The starting design is a 94-residue minibinder, modelled with three β-strands and their loops lying against 6-carboxy-5,6,7,8-tetrahydropterin synthase from Flammeovirgaceae.

Target sequence: MKIFKSYTFEAAHFLPHMPEGHPCRRIHGHSWKMELHFDGELVMPYEWLIDFHEIDTAVDPIYKILDHNFLNEVEGLENPTSEVISIWVWNKVKAKLPALYKVVIFETPEAGSEYLGE

Starting design: RDYSVDTFRARVRGNDVRMMLIWVRGEPALQVTVRAADGRSLHDSAPDSFFGDPEDDAEADALMERWAARPDRDPEALFRRLLPLAERLVRRLQ

Folding the sequences together gives this model.
Amino acid sequence: MKIFKSYTFEAAHFLPHMPEGHPCRRIHGHSWKMELHFDGELVMPYEWLIDFHEIDTAVDPIYKILDHNFLNEVEGLENPTSEVISIWVWNKVKAKLPALYKVVIFETPEAGSEYLGE
Amino acid sequence: RDYSVDTFRARVRGNDVRMMLIWVRGEPALQVTVRAADGRSLHDSAPDSFFGDPEDDAEADALMERWAARPDRDPEALFRRLLPLAERLVRRLQ
């Protein structure tokens, strides 16, 4: 069985390794979306994979770090590409929710990164 | 803290307008997006172009510079001043 939850957050960033004059070198922001995808067996007697509230509880601390924040000041996000953010989210959540198999970070609705662990 | 991120949202002629005001160590930045009712992106500002019009962008720069110099840096006061520029943008997109 596969389930997912998504969260949107507003955050500013810049990419420090871009050349001077590159648009991404300047501080700017996005309405980001993160998706957490889980794979596992139904758990009796509830017949769910995970309670969605349990997912929300595990995500809440990282959501509060990301939302309405300047990502470059967050430990581990000093170079905050969607790829780096996806890995960072995985590393914060995977131990709490072992059924996690994929993190998707959308920088815009049209573009993003998928991280499957490893 | 020496940075802040604030957002403003409004519906303008049926479109979703979002403005994100960013301040980092004295430097303001602005991001503006407009989405149609169906979610289609109509505008997404570049870091150096907010409203897609040189005169409106120059006005926005001046407003942000004055805002960043104020001790209180009230984001709502700035958004009220920027909203007419966002409304002009939406009219140009129609």
């Amino acid at each position: 069985m596969k389930i997912f939850k998504s969260y949107t957050f507003e955050a500013a960033h810049f990419l420090p390794h871009m050349p001077e004059g590159h648009p991404c070198r300047r501080i700017h922001g996005h309405s980001w979306k993160m998706e957490l995808h889980f794979d596992g067996e139904l758990v009796m007697p509830y017949e769910w994979l995970i309670d969605f509230h349990e997912i929300d509880t595990a995500v809440d601390p990282i959501y509060k770090i990301l939302d309405h924040n300047f990502l470059n000041e967050v430990e581990g996000l000093e170079n905050p590409t969607s790829e780096v953010i996806s890995i960072w989210v995985w590393n914060k959540v995977k131990a709490k929710l072992p059924a996690l198999y994929k993190v998707v970070i959308f920088e815009t609705p049209e573009a993003g990164s998928e991280y499957l662990g490893e | 803290r020496d940075y802040s991120v604030d957002t403003f949202r409004a519906r303008v002629r049926g479109n979703d307008v979002r403005m994100m005001l960013i301040w980092v160590r004295g430097e303001p930045a602005l991001q503006v997006t407009v989405r149609a009712a169906d979610g289609r992106s109509l505008h997404d500002s570049a870091p150096d172009s907010f409203f897609g019009d040189p005169e409106d962008d120059a006005e926005a720069d001046a407003l942000m510079e004055r805002w960043a110099a104020r001790p209180d840096r009230d984001p709502e006061a700035l958004f009220r001043r920027l909203l007419p520029l966002a409304e002009r943008l939406v009219r140009r997109l129609q």

The binder's first strand runs along the target's H68–F70 loop, its second crosses target E10–A12 and I27–S31, and its third reaches target G29, P109 and E110. Binder arginines pair with target E10, E73 and E110. Structures and outcomes alike come from computation, not from an assay. Each design is built on, and compared with, the best one so far, called the template. Mutations are always in the binder.

V5T/R9K/R25K is predicted to bind worse than the starting design, which stays the template. V5 lies against target H68 and N69, and threonine there adds hydrogen bonds, including to the backbone of target A12 and N69. However, K9 keeps the salt bridge to target E10 without the hydrogen bond to target S31, and K25 loses the bridge to target E73. Lysine may be a poor substitute for arginine's longer reach and broad charged head.

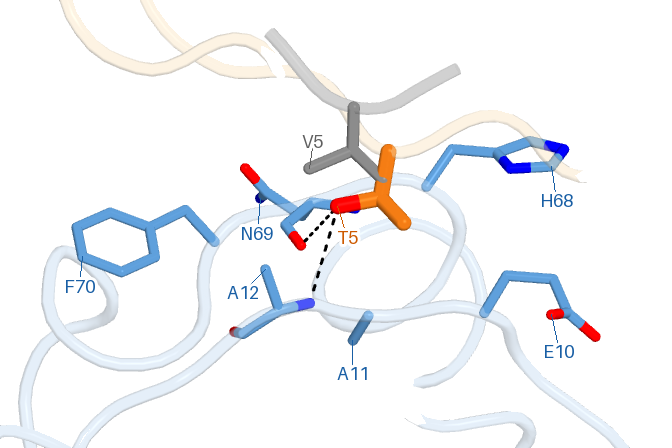
V5T beside target E10–A12 and H68–F70, with the old side chain in gray, the new one in orange and target residues in blue. Dashes in these pictures mark polar contacts in a single prediction; a bond that most other predictions lack is treated as absent in the text.

T7S is computed to be favorable and becomes the template. Serine keeps the first strand's hydrogen bond to target H68 but gives up threonine's packing against target E10 and H68, and binder R9 loses its bridge to that glutamate. These losses do not explain the gain, though the hydroxyl appears sufficient without the methyl group.

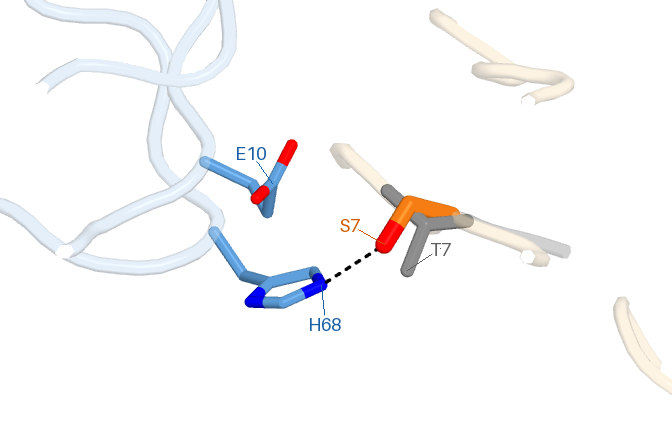
T7S with target E10 and H68.

F50L leaves predicted binding about the same and is not kept. Neither side chain makes lasting contact with the target from this loop position.

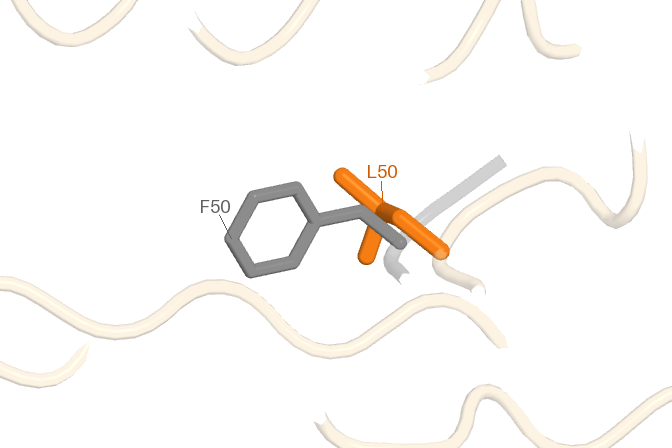
F50L, with no target residue near enough to draw.

I22D/V24L/R25M/R35V is predicted to bind far worse, and the model cannot place it reliably. In the template, I22 and V24 cover target A12, H28, I27 and F70, while R25 and R35 pair with target E73 and E110. Putting a charge into a largely nonpolar patch while removing both salt bridges is plausibly too much.

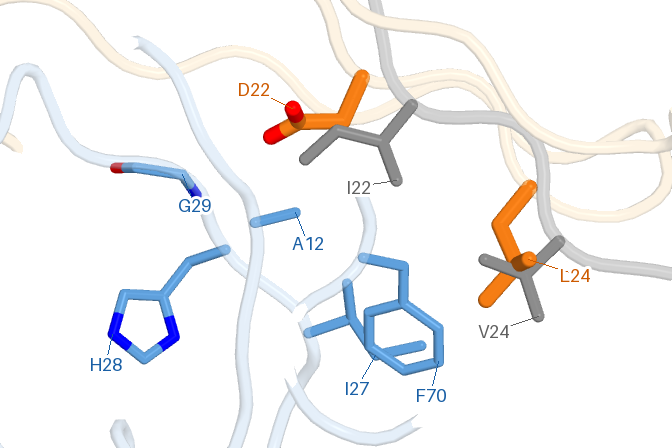
I22D and V24L with target A12, I27–G29 and F70.

V5F/R18S/E65D is computed to be strongly unfavorable. The phenylalanine reaches target E10–A12 but leaves N69 and F70, which valine touches. S18 drops the second strand's hydrogen bond to target S31, and binder position 65 is off the interface with either residue. The bulky ring, the missing arginine or both could be responsible.

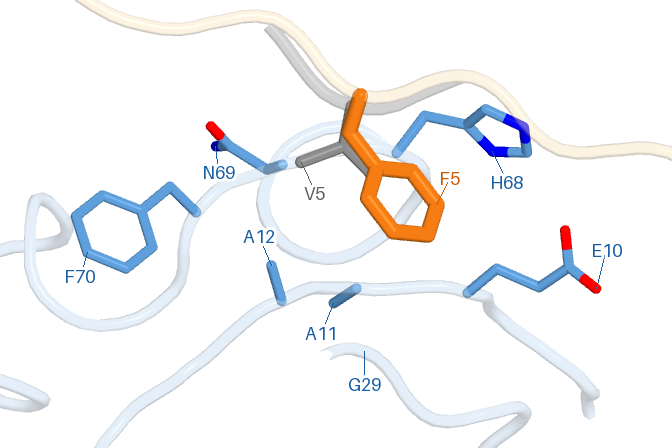
V5F with target E10–A12, G29 and H68–F70.

Y3S/D6Y/M20I/Q31T is predicted to bind better, and all four mutations enter the template. S3 still touches target F70 and hydrogen bonds to target E73, whereas tyrosine bonds to target N69. I20 sits over target G29 and H30, where methionine covers E10 and G29. T31 preserves glutamine's hydrogen bond to the backbone of target G29, and binder position 6 only grazes target H68 either way. Short, β-branched side chains favor strands and may fit well over the exposed glycine, but no single mutation can be credited.

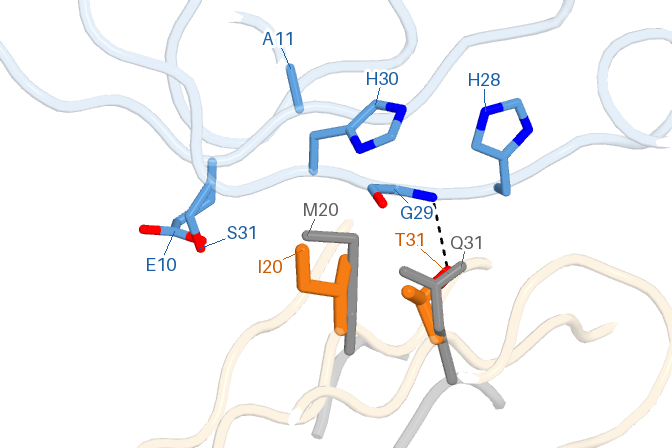
M20I and Q31T with target E10, A11 and H28–S31.

With S3Y/S7Y/R18P/V24L, the design is predicted to bind much worse, and the binder shifts on the target. Y3 loses serine's bond to target E73, P18 loses the bond to target S31, and L24 holds target I27 but not F70. Y7 still bonds to target H68, yet binder R1 and V5 come away from that loop. Larger side chains may crowd the interface, and proline, lacking a backbone NH, may distort the second strand.

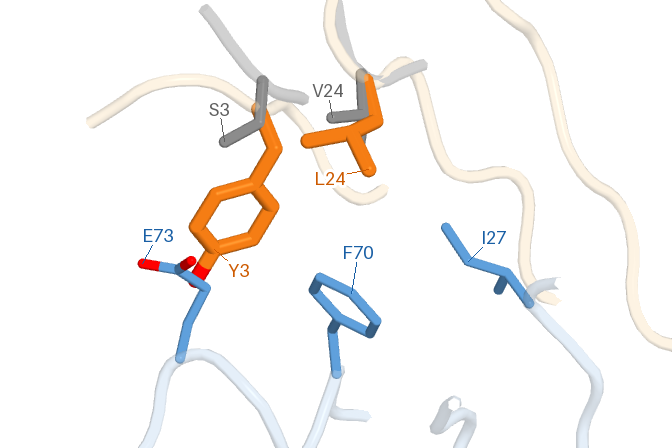
S3Y and V24L with target I27, F70 and E73, the old binder laid onto the new pose.

R18S/I20V/R35I is also computed to be very unfavorable. S18 manages a hydrogen bond to target S31 here, but V20 retains little of isoleucine's contact with target G29 and H30. I35 rests against target P109 with no charge to offer E110, and binder R25 loses its bridge to target E73. Thinner packing and less positive charge are likely contributors.

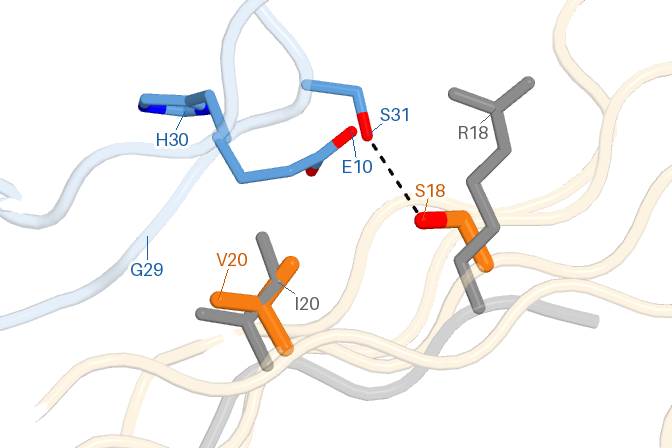
I20V and R18S with target E10 and G29–S31.

R1M/V5I/Y6I/R18A is predicted to bind far worse. M1 and A18 cannot make the arginines' hydrogen bonds to target N69 and S31, and binder S3 lets go of target F70 and E73. I5 keeps valine's contacts and adds target A12, while I6 stays peripheral, so the lost polar contacts seem the likelier cause.

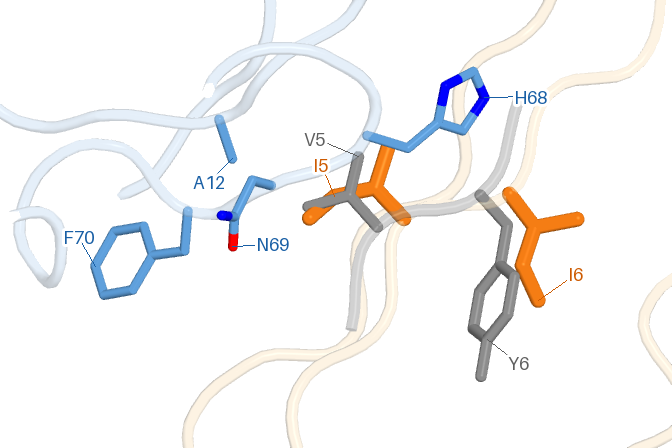
V5I and Y6I with target A12 and H68–F70.

D2Y makes no appreciable difference to predicted binding and is not adopted. Both residues merely brush target E73, so removing a negative charge from this loop position seems to matter little.

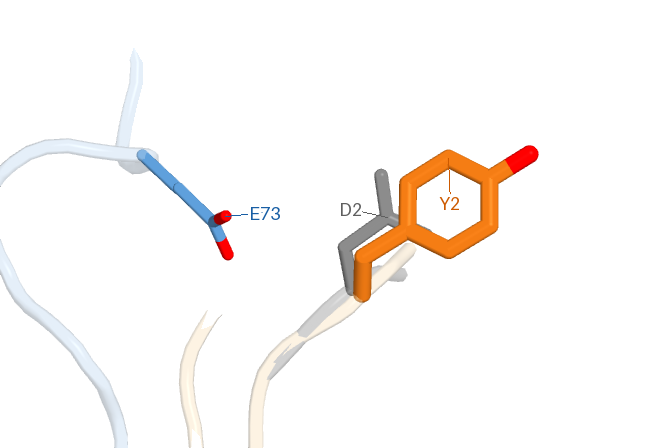
D2Y with target E73.

P47I is computed to be neutral, so proline stays. Isoleucine gives up proline's contacts with target P23 and R26, which suggests that this edge of the interface contributes little.

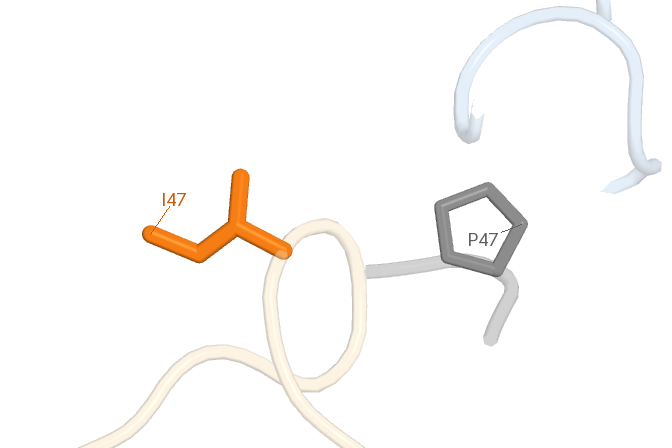
P47I, with the old binder laid onto the new pose and no target residue close enough to draw.

S41A/F50L/P54E is predicted to bind better and becomes the template. None of the new side chains holds onto the target, and of the old ones only S41 skims target E110. Nearby, the backbone of binder A46 gains a hydrogen bond to target R26 as binder P47 leaves that residue. F50L alone was neutral on an earlier template. The loop may settle differently, but the contacts offer no firm explanation.

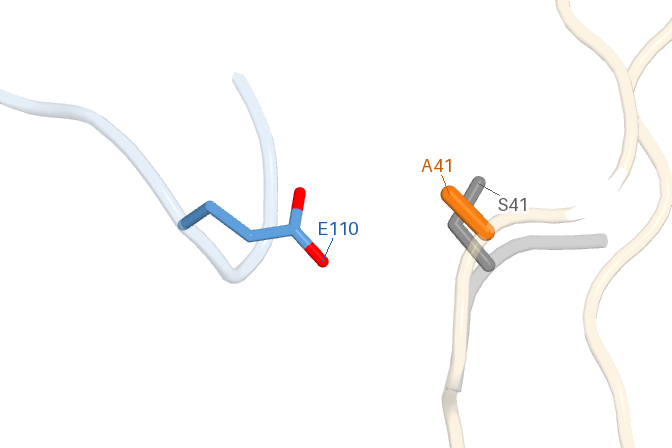
S41A with target E110.

S3A/R18E/G39A is computed to be unfavorable. A3 still touches target F70 but has no hydroxyl for target E73. E18 replaces the bond to target S31 with a negative charge close to target E10, which probably repels it. Binder R9 picks up both of those target residues without rescuing the design, and A39 remains at the margin near target E110.

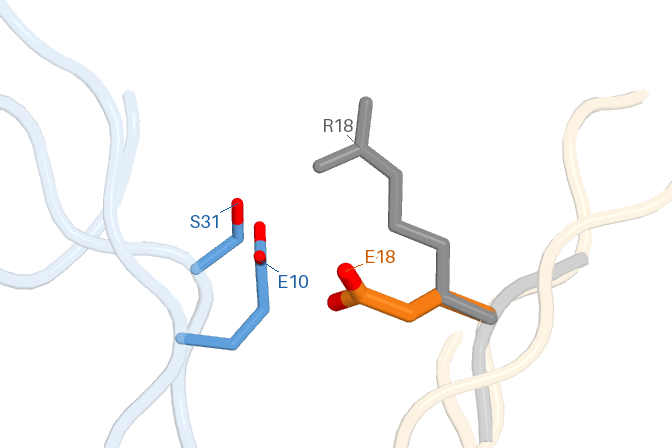
R18E with target E10 and S31.

S3Y/R25K/T31M is predicted to bind much worse. Y3 bonds to target N69 in place of E73, and K25 again fails to reach that glutamate, so it loses two polar partners. M31 covers target G29 without threonine's bond to its backbone, and binder R35 loses its bridge to target E110. The cost is probably spread across these polar contacts.

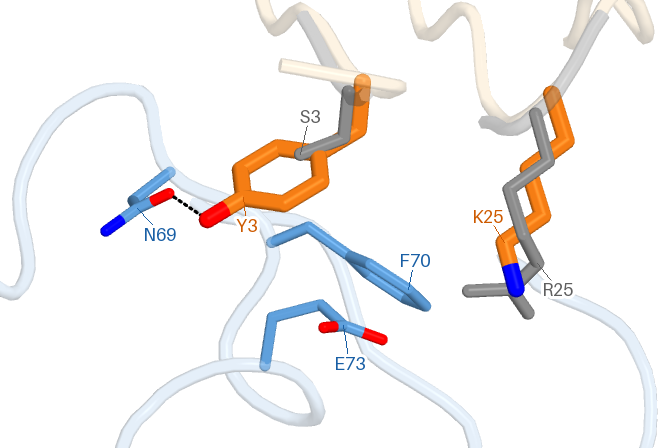
S3Y and R25K with target N69, F70 and E73.

For R18Q/R35K/P47G, the computed effect is strongly unfavorable. Q18 keeps the hydrogen bond to target S31, as S18 did in one earlier design, so that bond alone seems not to replace arginine. K35 has the charge but misses target E110 and only brushes P109. G47 makes no lasting contact, and binder A46 loses its bond to target R26.

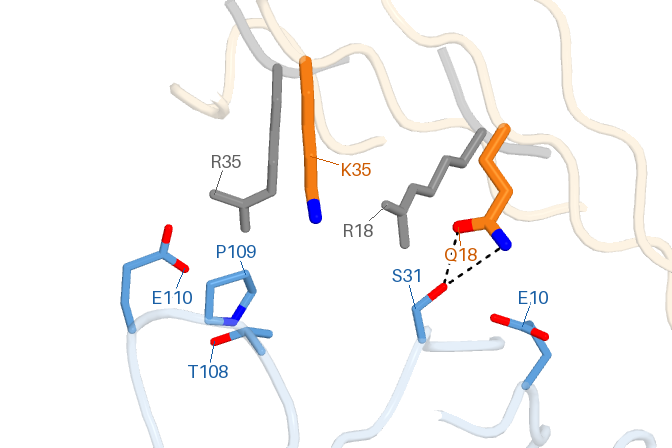
R18Q and R35K with target E10, S31 and T108–E110.

A46I is predicted to bind about as well as the template and is not carried forward. The backbone bond to target R26 survives, and isoleucine adds contact with target P23 and H28. Extra packing at this edge brings no evident benefit.

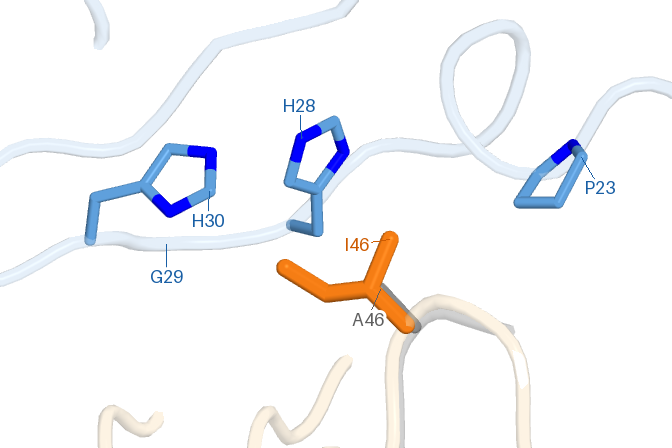
A46I with target P23 and H28–H30.

R18D/I20K/A46T is computed to be highly unfavorable. D18, like E18, puts a negative charge near target E10 and gives up the bond to S31. K20 engages both of those target residues while still covering G29 and H30, and T46 loses the bond to target R26. Charge repulsion, or the cost of partly burying a lysine, may outweigh the new contacts.

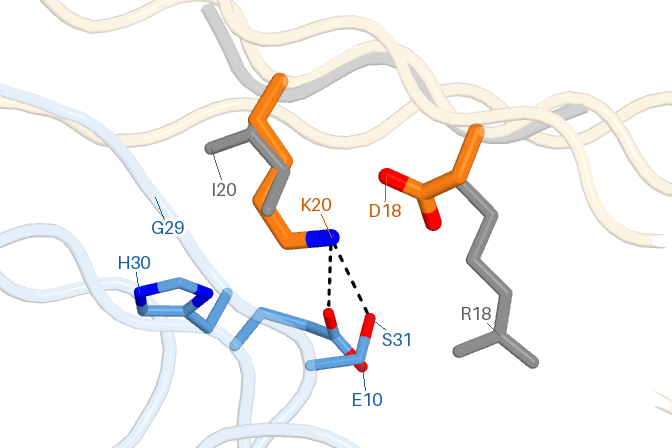
I20K and R18D with target E10 and G29–S31.

V5K/I22L/R35G/P47V is predicted to bind far worse, with no dependable placement on the target. It puts a charge where V5 lies against target H68 and N69, reshapes the side chain covering target A12, I27 and H28, and removes the partner of target E110. Without a reliable structure, the causes remain uncertain.

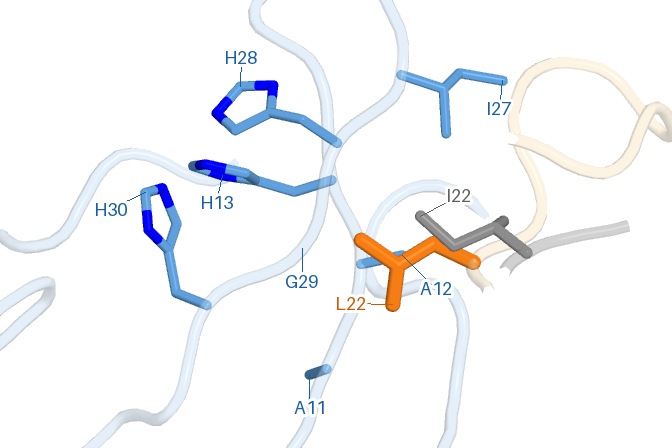
I22L with target A11–H13 and I27–H30, the variant laid onto the earlier design's pose.

The best design overall is the template made by S41A/F50L/P54E, which also carries T7S and Y3S/D6Y/M20I/Q31T. It is predicted to bind far better than the starting design, and its interface is modelled with confidence.

Final design: RDSSVYSFRARVRGNDVRMILIWVRGEPALTVTVRAADGRALHDSAPDSLFGDEEDDAEADALMERWAARPDRDPEALFRRLLPLAERLVRRLQ

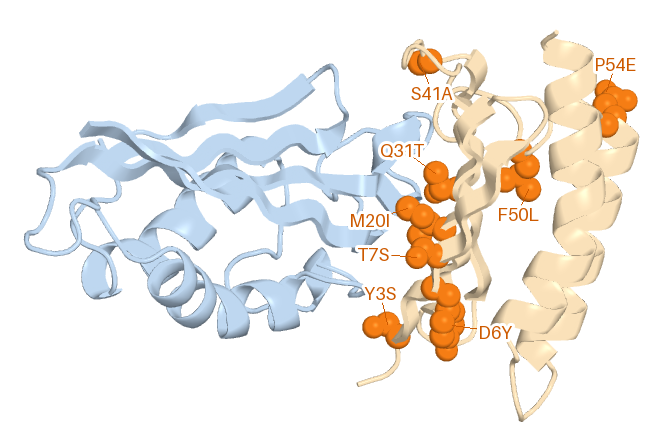
The final complex, with the target in pale blue, the binder in pale orange and side chains that differ from the start as orange spheres.

Against this target, the predictions favor a center of compact, β-branched nonpolar side chains: binder V5 against target H68 and N69, I20 over G29 and H30, I22 over A12, I27 and H28, and V24 against I27 and F70. They also favor small hydroxyl residues around it, with binder S3, S7 and T31 bonding to target E73, H68 and the G29 backbone. Arginines complete the site: binder R1 at target N69 and E73, R18 at S31 beside E10, R25 at E73, and R35 at P109 and E110.

Every design that replaces one of those four arginines is predicted to bind worse, though always with other mutations present. Of the interface preferences, only serine over threonine at binder position 7 is shown by a single mutation. The predictions argue for avoiding acidic residues at binder position 18, lysine in place of R25 or R35, and charged or bulky side chains in the nonpolar center. Single mutations at binder positions 2, 46, 47 and 50 are computed to change little.